# Stepwise substitutions in a minibinder against a hemolymph lipopolysaccharide-binding protein

The target was a hemolymph lipopolysaccharide-binding protein from the bee Dufourea novaeangliae, possibly a single domain of it. The site combined an N-terminal strand, a neighboring C-terminal strand and nearby helices. All structures and binding outcomes described here came from computer prediction, not from measurement.

Target sequence: MKPGIGAYKYHNRKRVWNAARKSCLDEGGQLAVLNTEQEEKFLKEWIQKENLDRIWLGIHDLFEEGEWVTLTGESLDVAGFERWSTVWPNQPDNYGGRQNCGVLIKEGGLDDVECDATISYICEITLC

Starting binder, 76 residues: GGEPEVTFFGKMTEEDVERIVKVVKDFLEKENAIYSITIENEDGNKKIIFRPYDPDVDEEEIARRILKNVYDLFNQ

This is the structural model for those sequences.
Amino acid sequence: MKPGIGAYKYHNRKRVWNAARKSCLDEGGQLAVLNTEQEEKFLKEWIQKENLDRIWLGIHDLFEEGEWVTLTGESLDVAGFERWSTVWPNQPDNYGGRQNCGVLIKEGGLDDVECDATISYICEITLC
Amino acid sequence: GGEPEVTFFGKMTEEDVERIVKVVKDFLEKENAIYSITIENEDGNKKIIFRPYDPDVDEEEIARRILKNVYDLFNQ
């Protein structure tokens, strides 16, 4: 496997988190998961170009509140990017008690949102 | 940008870029699909962006096949 090359495809149709996840699986990929600061910058610039506020990421704390994991079950520190946004204080704050799915926001960094929100997304396929 | 835009991002040698571009260009020529190709350097990484110009074909299907052709290049 050649390390560090991904293929990315943007979907402008907005979907709830699980539908976006399934959409990416249907293409042989997954919801994008941030592994580096460089990947965050790349995706942040993409969503700004598309005039979007945020995109779904392949992270959630549905199994245990406050324990954020990727779709493959890795903790965020193992995945390689865990910087929560400073736009709102005390993120992730689980506002309303149902914010169990993660997004990348246009200002940069992670934010938690309700999994039944309808949000655009980017699918990632790791090459090799 | 439209939904059919496909981007490859990461650490790539010049040879990696040439292989990806060649495979995709050969495929697009066979399909009579017209795409623009942009290559950028970003903090030690490379970005290869494929965007449709004015396609007469199913742009979503072409995008999926671009992904498959490049995936096969790296996993063969």

In the starting model, the binder's first strand paired with the target's N-terminal strand through backbone hydrogen bonds, while its second helix lay against target K9, I125 and L127. Each step was compared with the parent sequence, the best design up to that point. Substitutions always refer to the binder, and because they came in groups, individual contributions could only be inferred.

## Step 1: E3→H, F9→H, E60→S

The calculation strongly disfavored E3→H, F9→H and E60→S. No reliable pose emerged. In the parent, binder F9 in the first strand had packed against target Y8, Q38 and F42, and binder E60 in the second helix had formed a salt bridge with target K9. Histidine is smaller and more polar than phenylalanine, and serine is uncharged, so both interactions may have suffered. Binder E3 had only grazed the target.

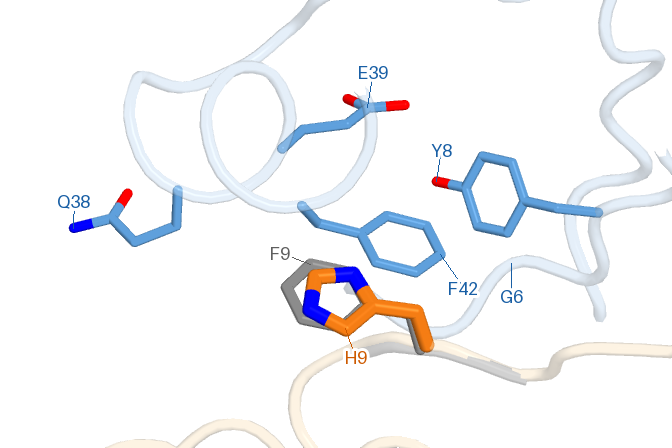
F9→H, laid onto the parent's pose, near target G6, Y8, Q38, E39 and F42, with the old side chain gray, the new one orange and target residues blue. Each close-up shows one of several predicted models, with close polar atoms joined by dashes; some don't hold up in repeat predictions, and the text doesn't count them.

## Step 2: G1→S, T7→V, F9→G

G1→S, T7→V and F9→G were predicted to destabilize the complex severely. The variant could not be placed with confidence. Binder G1 had made no lasting contact, and valine roughly preserves the shape of T7, which had rested on target F42 and W46. F9→G seemed the likeliest cause, since glycine removes the whole ring and favors strand structure poorly.

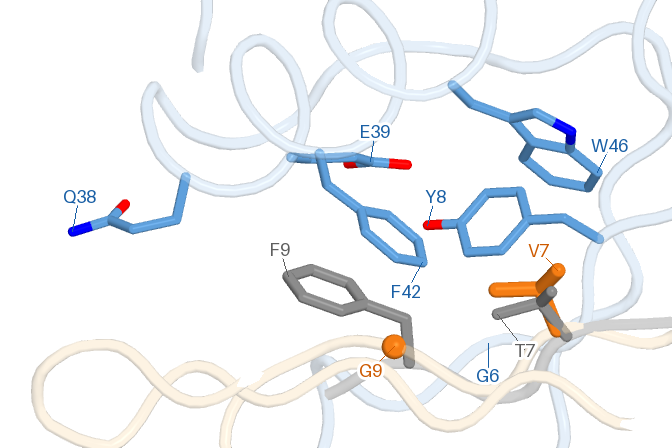
F9→G and T7→V with target G6, Y8, Q38, E39, F42 and W46.

## Step 3: R51→D, P52→I, L67→F

Together, R51→D, P52→I and L67→F were computed to be highly favorable, and the variant became the parent sequence. In the binder's second helix, L67 had packed only on target K9, whereas F67 also reached target A7, Y8 and I125. The broader ring plausibly filled the surface between the two target strands better.

In the binder's third strand, R51→D removed a positive charge near target K49, though the aspartate found no steady partner. Position 52 had none before or after, but isoleucine suits a strand better than proline. Binder R64 gained packing on target E27 and a hydrogen bond to the target D26 backbone. Binder E60 lost its salt bridge to target K9, which paired with binder E59 in the new parent.

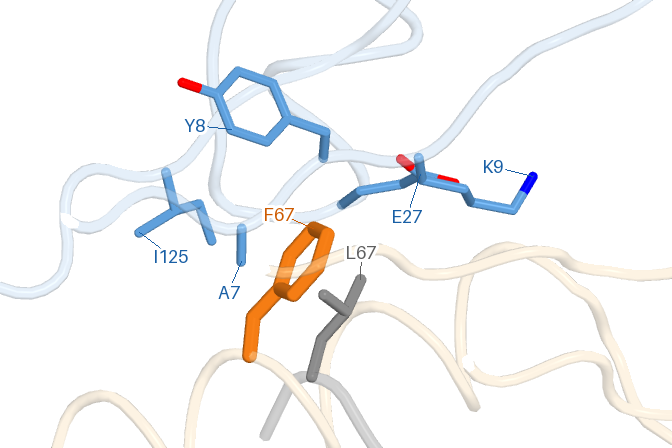
L67→F with target A7, Y8, K9, E27 and I125.

## Step 4: E42→I, E59→D

The pair E42→I and E59→D was disfavored by the calculation. Isoleucine in the binder's second strand removed a negative charge near target E45 but made no stable contact. In the second helix, the shorter D59 still touched target K9 but no longer formed a salt bridge, which may have outweighed any relief of repulsion.

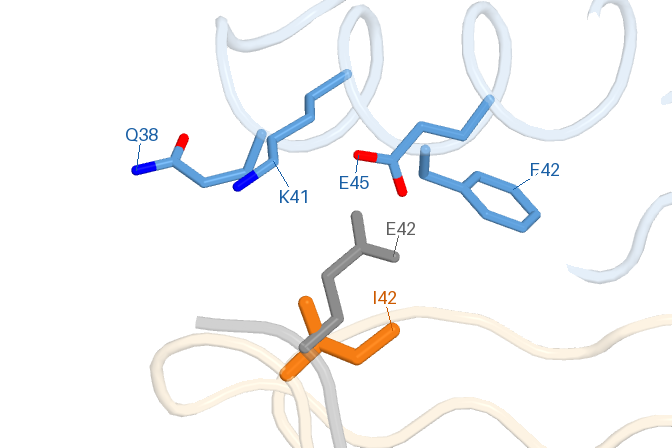
E42→I with target Q38, K41, F42 and E45.

## Step 5: M12→I, E59→R

M12→I with E59→R was predicted to destabilize the complex. Binder loop residue 12 packed on target I5 in either form, but reversing the charge at 59 ended the salt bridge to target K9. Binder E5 gained a backbone hydrogen bond to target Y10, and binder F8 reached target I5. Meanwhile binder V70, F74 and N75 lost their hold on target L127, suggesting a loosening at the helix end.

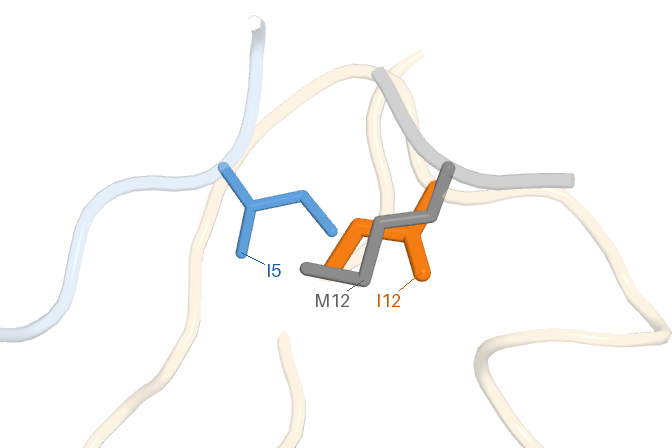
M12→I beside target I5.

## Step 6: F8→Y, F9→W, E59→V

F8→Y, F9→W and E59→V were computed to be unfavorable. Both larger aromatics were accommodated: binder Y8 stayed on target A7 and L127, and binder W9 kept the old contacts while adding target E39. Valine at 59, however, could not pair with target K9. That loss offered the simplest explanation, although the larger rings may have carried their own cost.

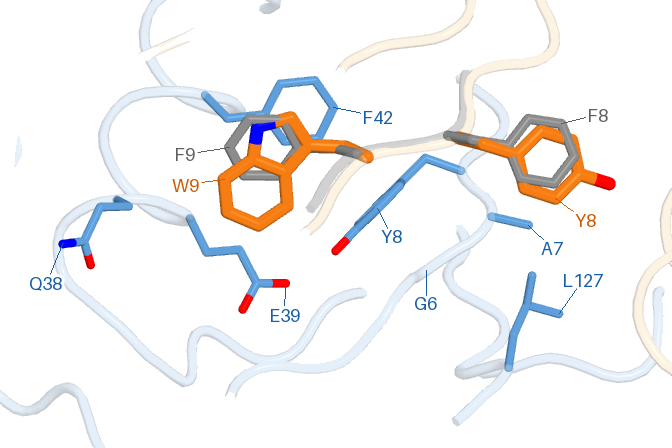
F9→W and F8→Y with target G6, A7, Y8, Q38, E39, F42 and L127.

## Step 7: V6→A, T7→I, Y71→L

A large predicted destabilization followed V6→A, T7→I and Y71→L. Binder I7 kept its backbone bond to target Y8 and its packing on target F42 and W46, while position 6 remained marginal to the interface. In the second helix, Y71 had packed on target I125 and L127, but leucine only brushed target T126 and L127. Binder N75 also lost its hydrogen bond to the target L127 backbone. These changes did not clearly account for so large an effect, and alanine may have weakened the binder's own strand.

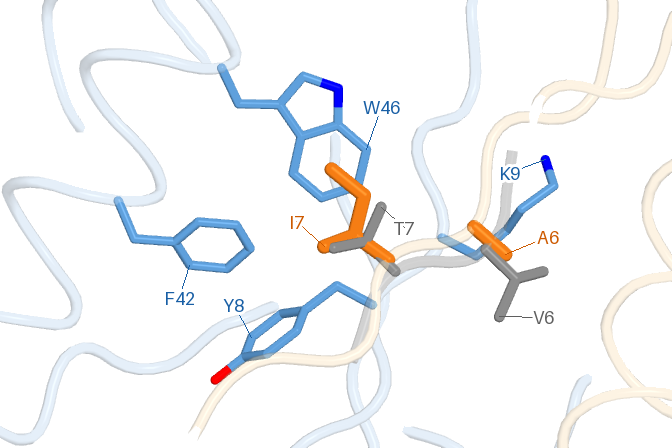
T7→I and V6→A with target Y8, K9, F42 and W46.

## Step 8: K11→R, D43→E, R64→F

The calculation disfavored K11→R, D43→E and R64→F. Binder loop residue 11 stayed at the fringe of the site. In another binder loop, lengthening D43 lost the salt bridge to target K41. Binder F64 still packed on target E27, but its ring could not donate arginine's hydrogen bond to the target D26 backbone. A new salt bridge from binder E60 to target R13 apparently did not compensate.

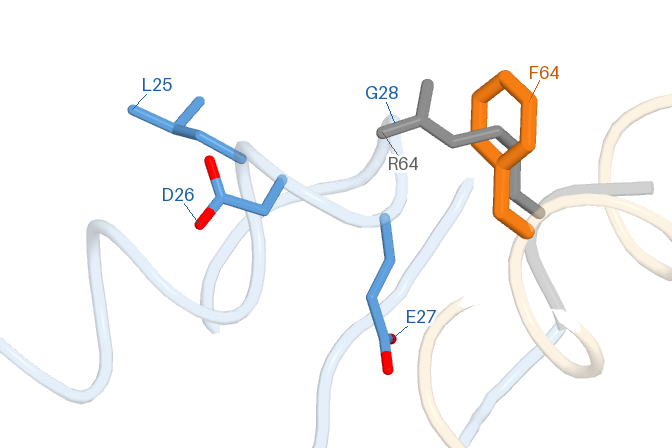
R64→F with target L25, D26, E27 and G28.

## Step 9: E59→H, E60→F, R64→D

E59→H, E60→F and R64→D, all in the second helix, were computed to be strongly unfavorable. Binder H59 lost the salt bridge to target K9, and binder F60 packed on target R13 rather than E27. Binder D64 gave up the bond to target D26 and brought a negative charge toward an acidic patch. The helix probably no longer complemented the charges facing it.

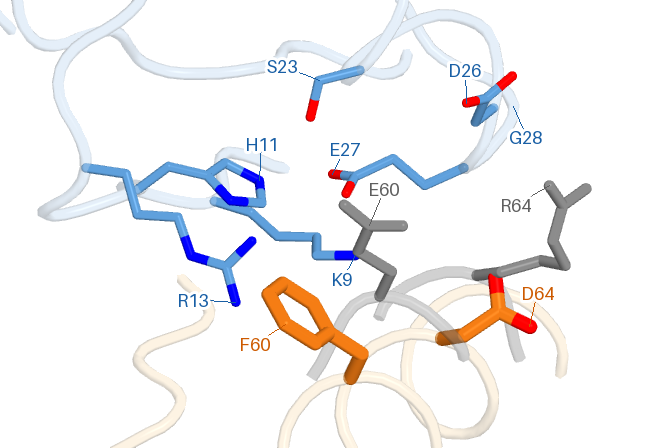
E60→F and R64→D with target K9, H11, R13, S23, D26, E27 and G28.

## Step 10: E5→N, E42→R, E59→N

The combination of E5→N, E42→R and E59→N was predicted to destabilize the complex. Binder R42 turned a like-charge encounter with target E45 into a salt bridge. However, binder N5 in the first strand lost the bridge to target K49 while staying on target W46, and binder N59 lost the bridge to target K9. The new ion pair seemed unable to repay those given up.

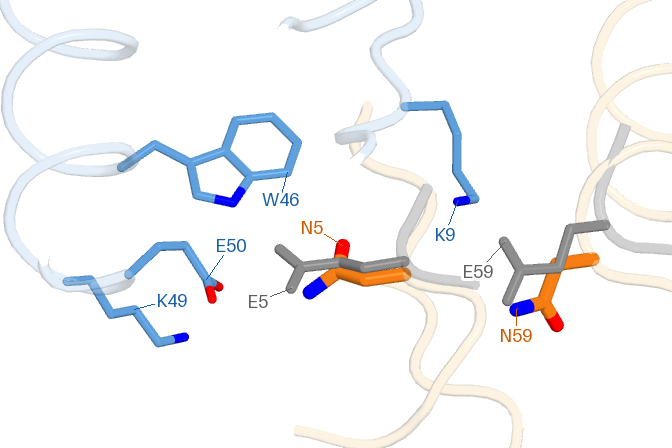
E5→N and E59→N with target K9, W46, K49 and E50.

## Step 11: F9→H, D16→S, E42→K

F9→H, D16→S and E42→K were heavily disfavored by the calculation. Binder H9 kept the backbone bond to target G6 and still met target F42, but no longer packed on target Y8 or Q38. Serine in the binder's first helix lost the salt bridge from D16 to target K2, and binder K42 hardly reached target E45. With strand pairing preserved, the lost side-chain contacts were the probable cause.

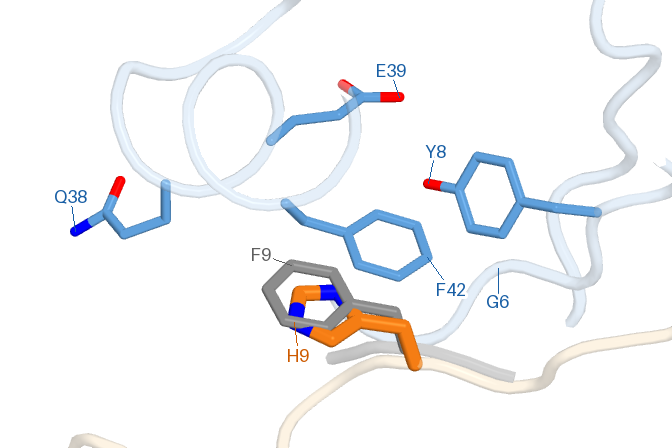
F9→H with target G6, Y8, Q38, E39 and F42.

## Step 12: T7→V, Y71→G

T7→V and Y71→G were predicted to stabilize the complex, and both were carried forward. Binder V7 kept threonine's contacts while presenting a methyl in place of a hydroxyl to target F42 and W46, plausibly a better match for those rings.

Glycine at 71 gave up the packing on target I125 and L127. Binder A63 left target K9, F74 left target I5, and N75 lost its bond to target L127. In exchange, binder F67 reached target E27 and C123, and binder E60 regained its salt bridge to target K9. Removing the tyrosine may have let the helix settle differently. The result also suggested that losing Y71 was not enough to explain step 7, and that T7→V was not the main problem in step 2.

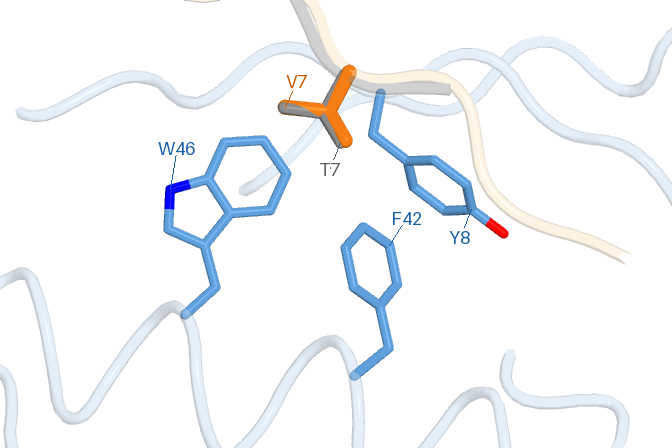
T7→V with target Y8, F42 and W46.

## Step 13: E3→N, Y35→F, V70→A

The calculation favored E3→N, Y35→F and V70→A, which gave the next parent sequence. Binder positions 3, in a loop, and 35, in the second strand, had no steady target contact before or after. A70 lightly touched target A7 and L127, where valine had made no lasting contact in the parent. Binder F74 returned to target I5, while binder D16 left it. A smaller side chain may have eased the helix's approach, but the contacts explained the gain only weakly.

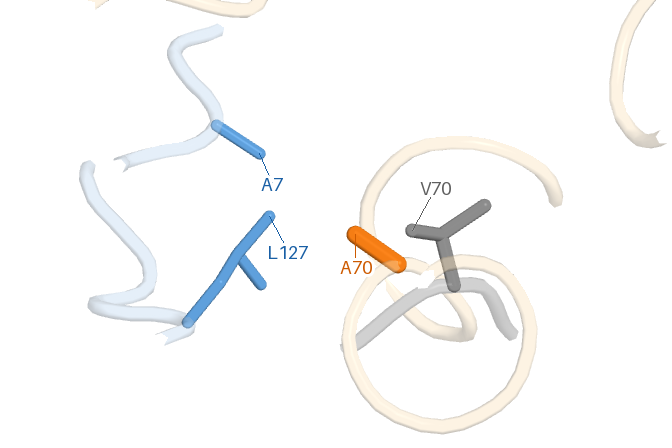
V70→A with target A7 and L127.

## Step 14: G10→L, K11→M, K68→M

G10→L, K11→M and K68→M were computed to be very unfavorable. The prediction yielded no trustworthy pose. Binder G10 and K11 had only skimmed target G4 and I5, so leucine may have crowded the end of the paired strands or restricted a backbone shape that glycine allowed. Methionine at 68 also removed a positive charge from the binder's second helix beside target E27.

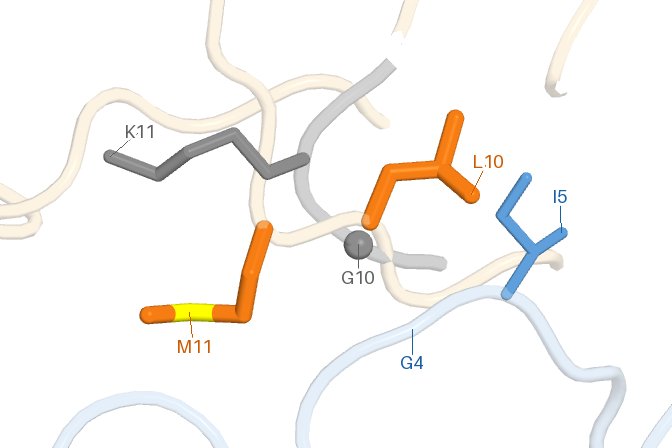
G10→L and K11→M with target G4 and I5.

## Step 15: E5→F, F9→M, F67→W

E5→F, F9→M and F67→W were predicted to destabilize the complex greatly. No dependable binding arrangement was found. Phenylalanine could reproduce neither binder E5's hydrogen bond to target W46 nor its salt bridge to target K49. Methionine replaced the rigid ring at 9 with a flexible chain, and tryptophan may have been too large for the space around 67. Any of these could have contributed.

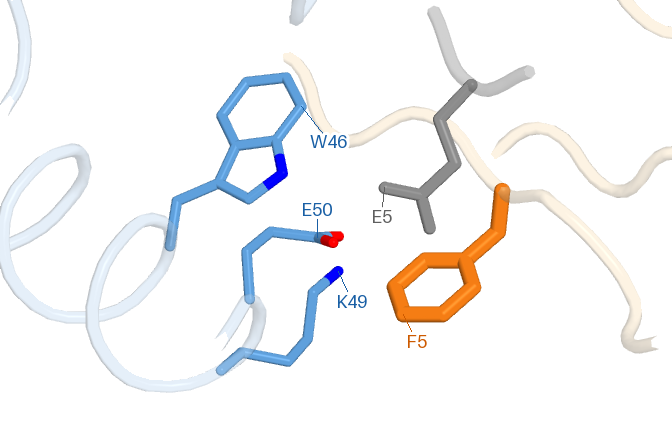
E5→F, laid onto the parent's pose, with target W46, K49 and E50.

## Step 16: F9→V, K11→Y, F67→S

The calculation strongly disfavored F9→V, K11→Y and F67→S. The binder's position was again uncertain. Binder K11 had been peripheral, but F9 had packed on target Y8, Q38 and F42, and F67 had spanned target A7 to K9, E27 and C123 to I125. Small replacements probably left both surfaces poorly covered.

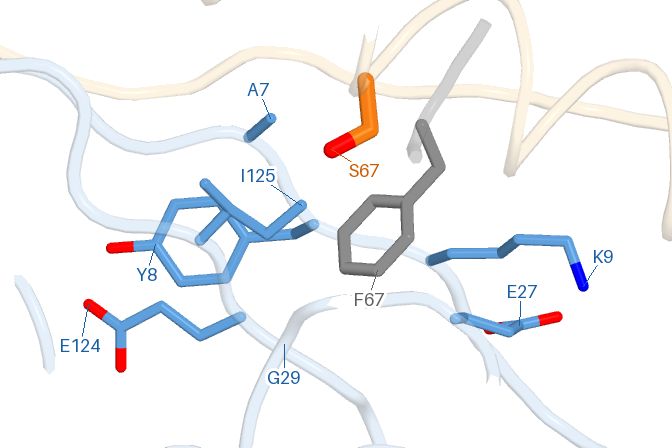
F67→S, laid onto the parent's pose, with target A7, Y8, K9, E27, G29, E124 and I125.

## Step 17: F9→E, K68→F

F9→E with K68→F was computed to be unfavorable. Binder E9 kept the backbone bond to target G6 and packed on target Y8 and F42, but lost target Q38 and placed a charge against aromatic rings. Binder F68 added target G28 to its contact with target E27, though without lysine's complementary charge. Binder D16 regained target I5, but the extra packing apparently did not offset the poorer chemistry.

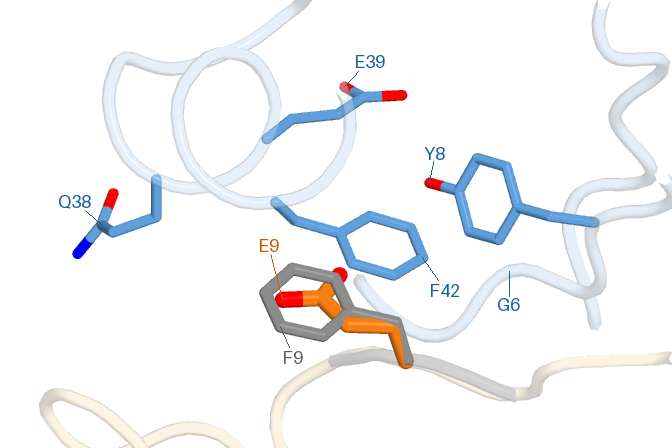
F9→E with target G6, Y8, Q38, E39 and F42.

## The resulting design

The best design was the one from step 13, carrying E3→N, T7→V, Y35→F, R51→D, P52→I, L67→F, V70→A and Y71→G. The calculation favored it by a wide margin over the starting binder and modelled its interface with confidence.

Final sequence: GGNPEVVFFGKMTEEDVERIVKVVKDFLEKENAIFSITIENEDGNKKIIFDIYDPDVDEEEIARRIFKNAGDLFNQ

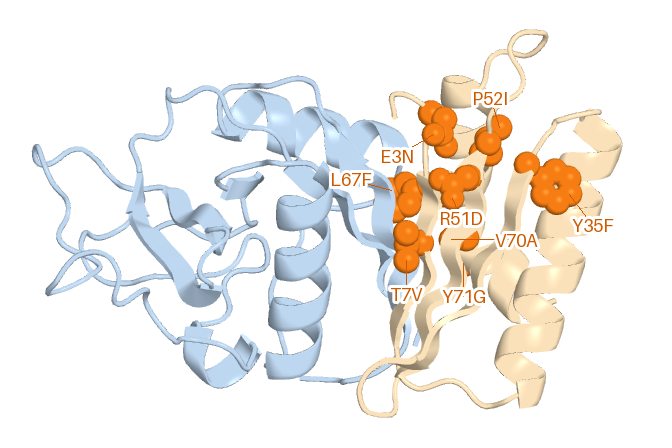
The whole final complex, with the target pale blue, the binder pale orange and side chains that differ from the start as orange spheres.

## What the predictions favored against this target

The predictions favored a binder strand paired with target G6 and Y8, with hydrophobic side chains on both faces. Binder V7 met target F42 and W46, F8 met target A7 and L127, and F9 met target Y8, Q38 and F42. Every variant that replaced F9 was disfavored, though each carried other substitutions too.

On the second helix, the favored arrangement placed phenylalanine at 67 across the two target strands, with small residues at 70 and 71 and F74 against target I5, L127 and C128. Around this core, it kept binder E5 toward target K49, D43 toward target K41, acidic residues at 59 and 60 near target K9, and R64 and K68 toward the acidic patch at target D26 and E27.

The changes to avoid, judging from these grouped predictions, were replacing the rings at binder 9 and 67, adding bulk at 10, and giving up existing salt bridges or hydrogen bonds for extra packing. Removing the like-charge pairing of binder E42 with target E45 never rescued a variant that lost other interactions.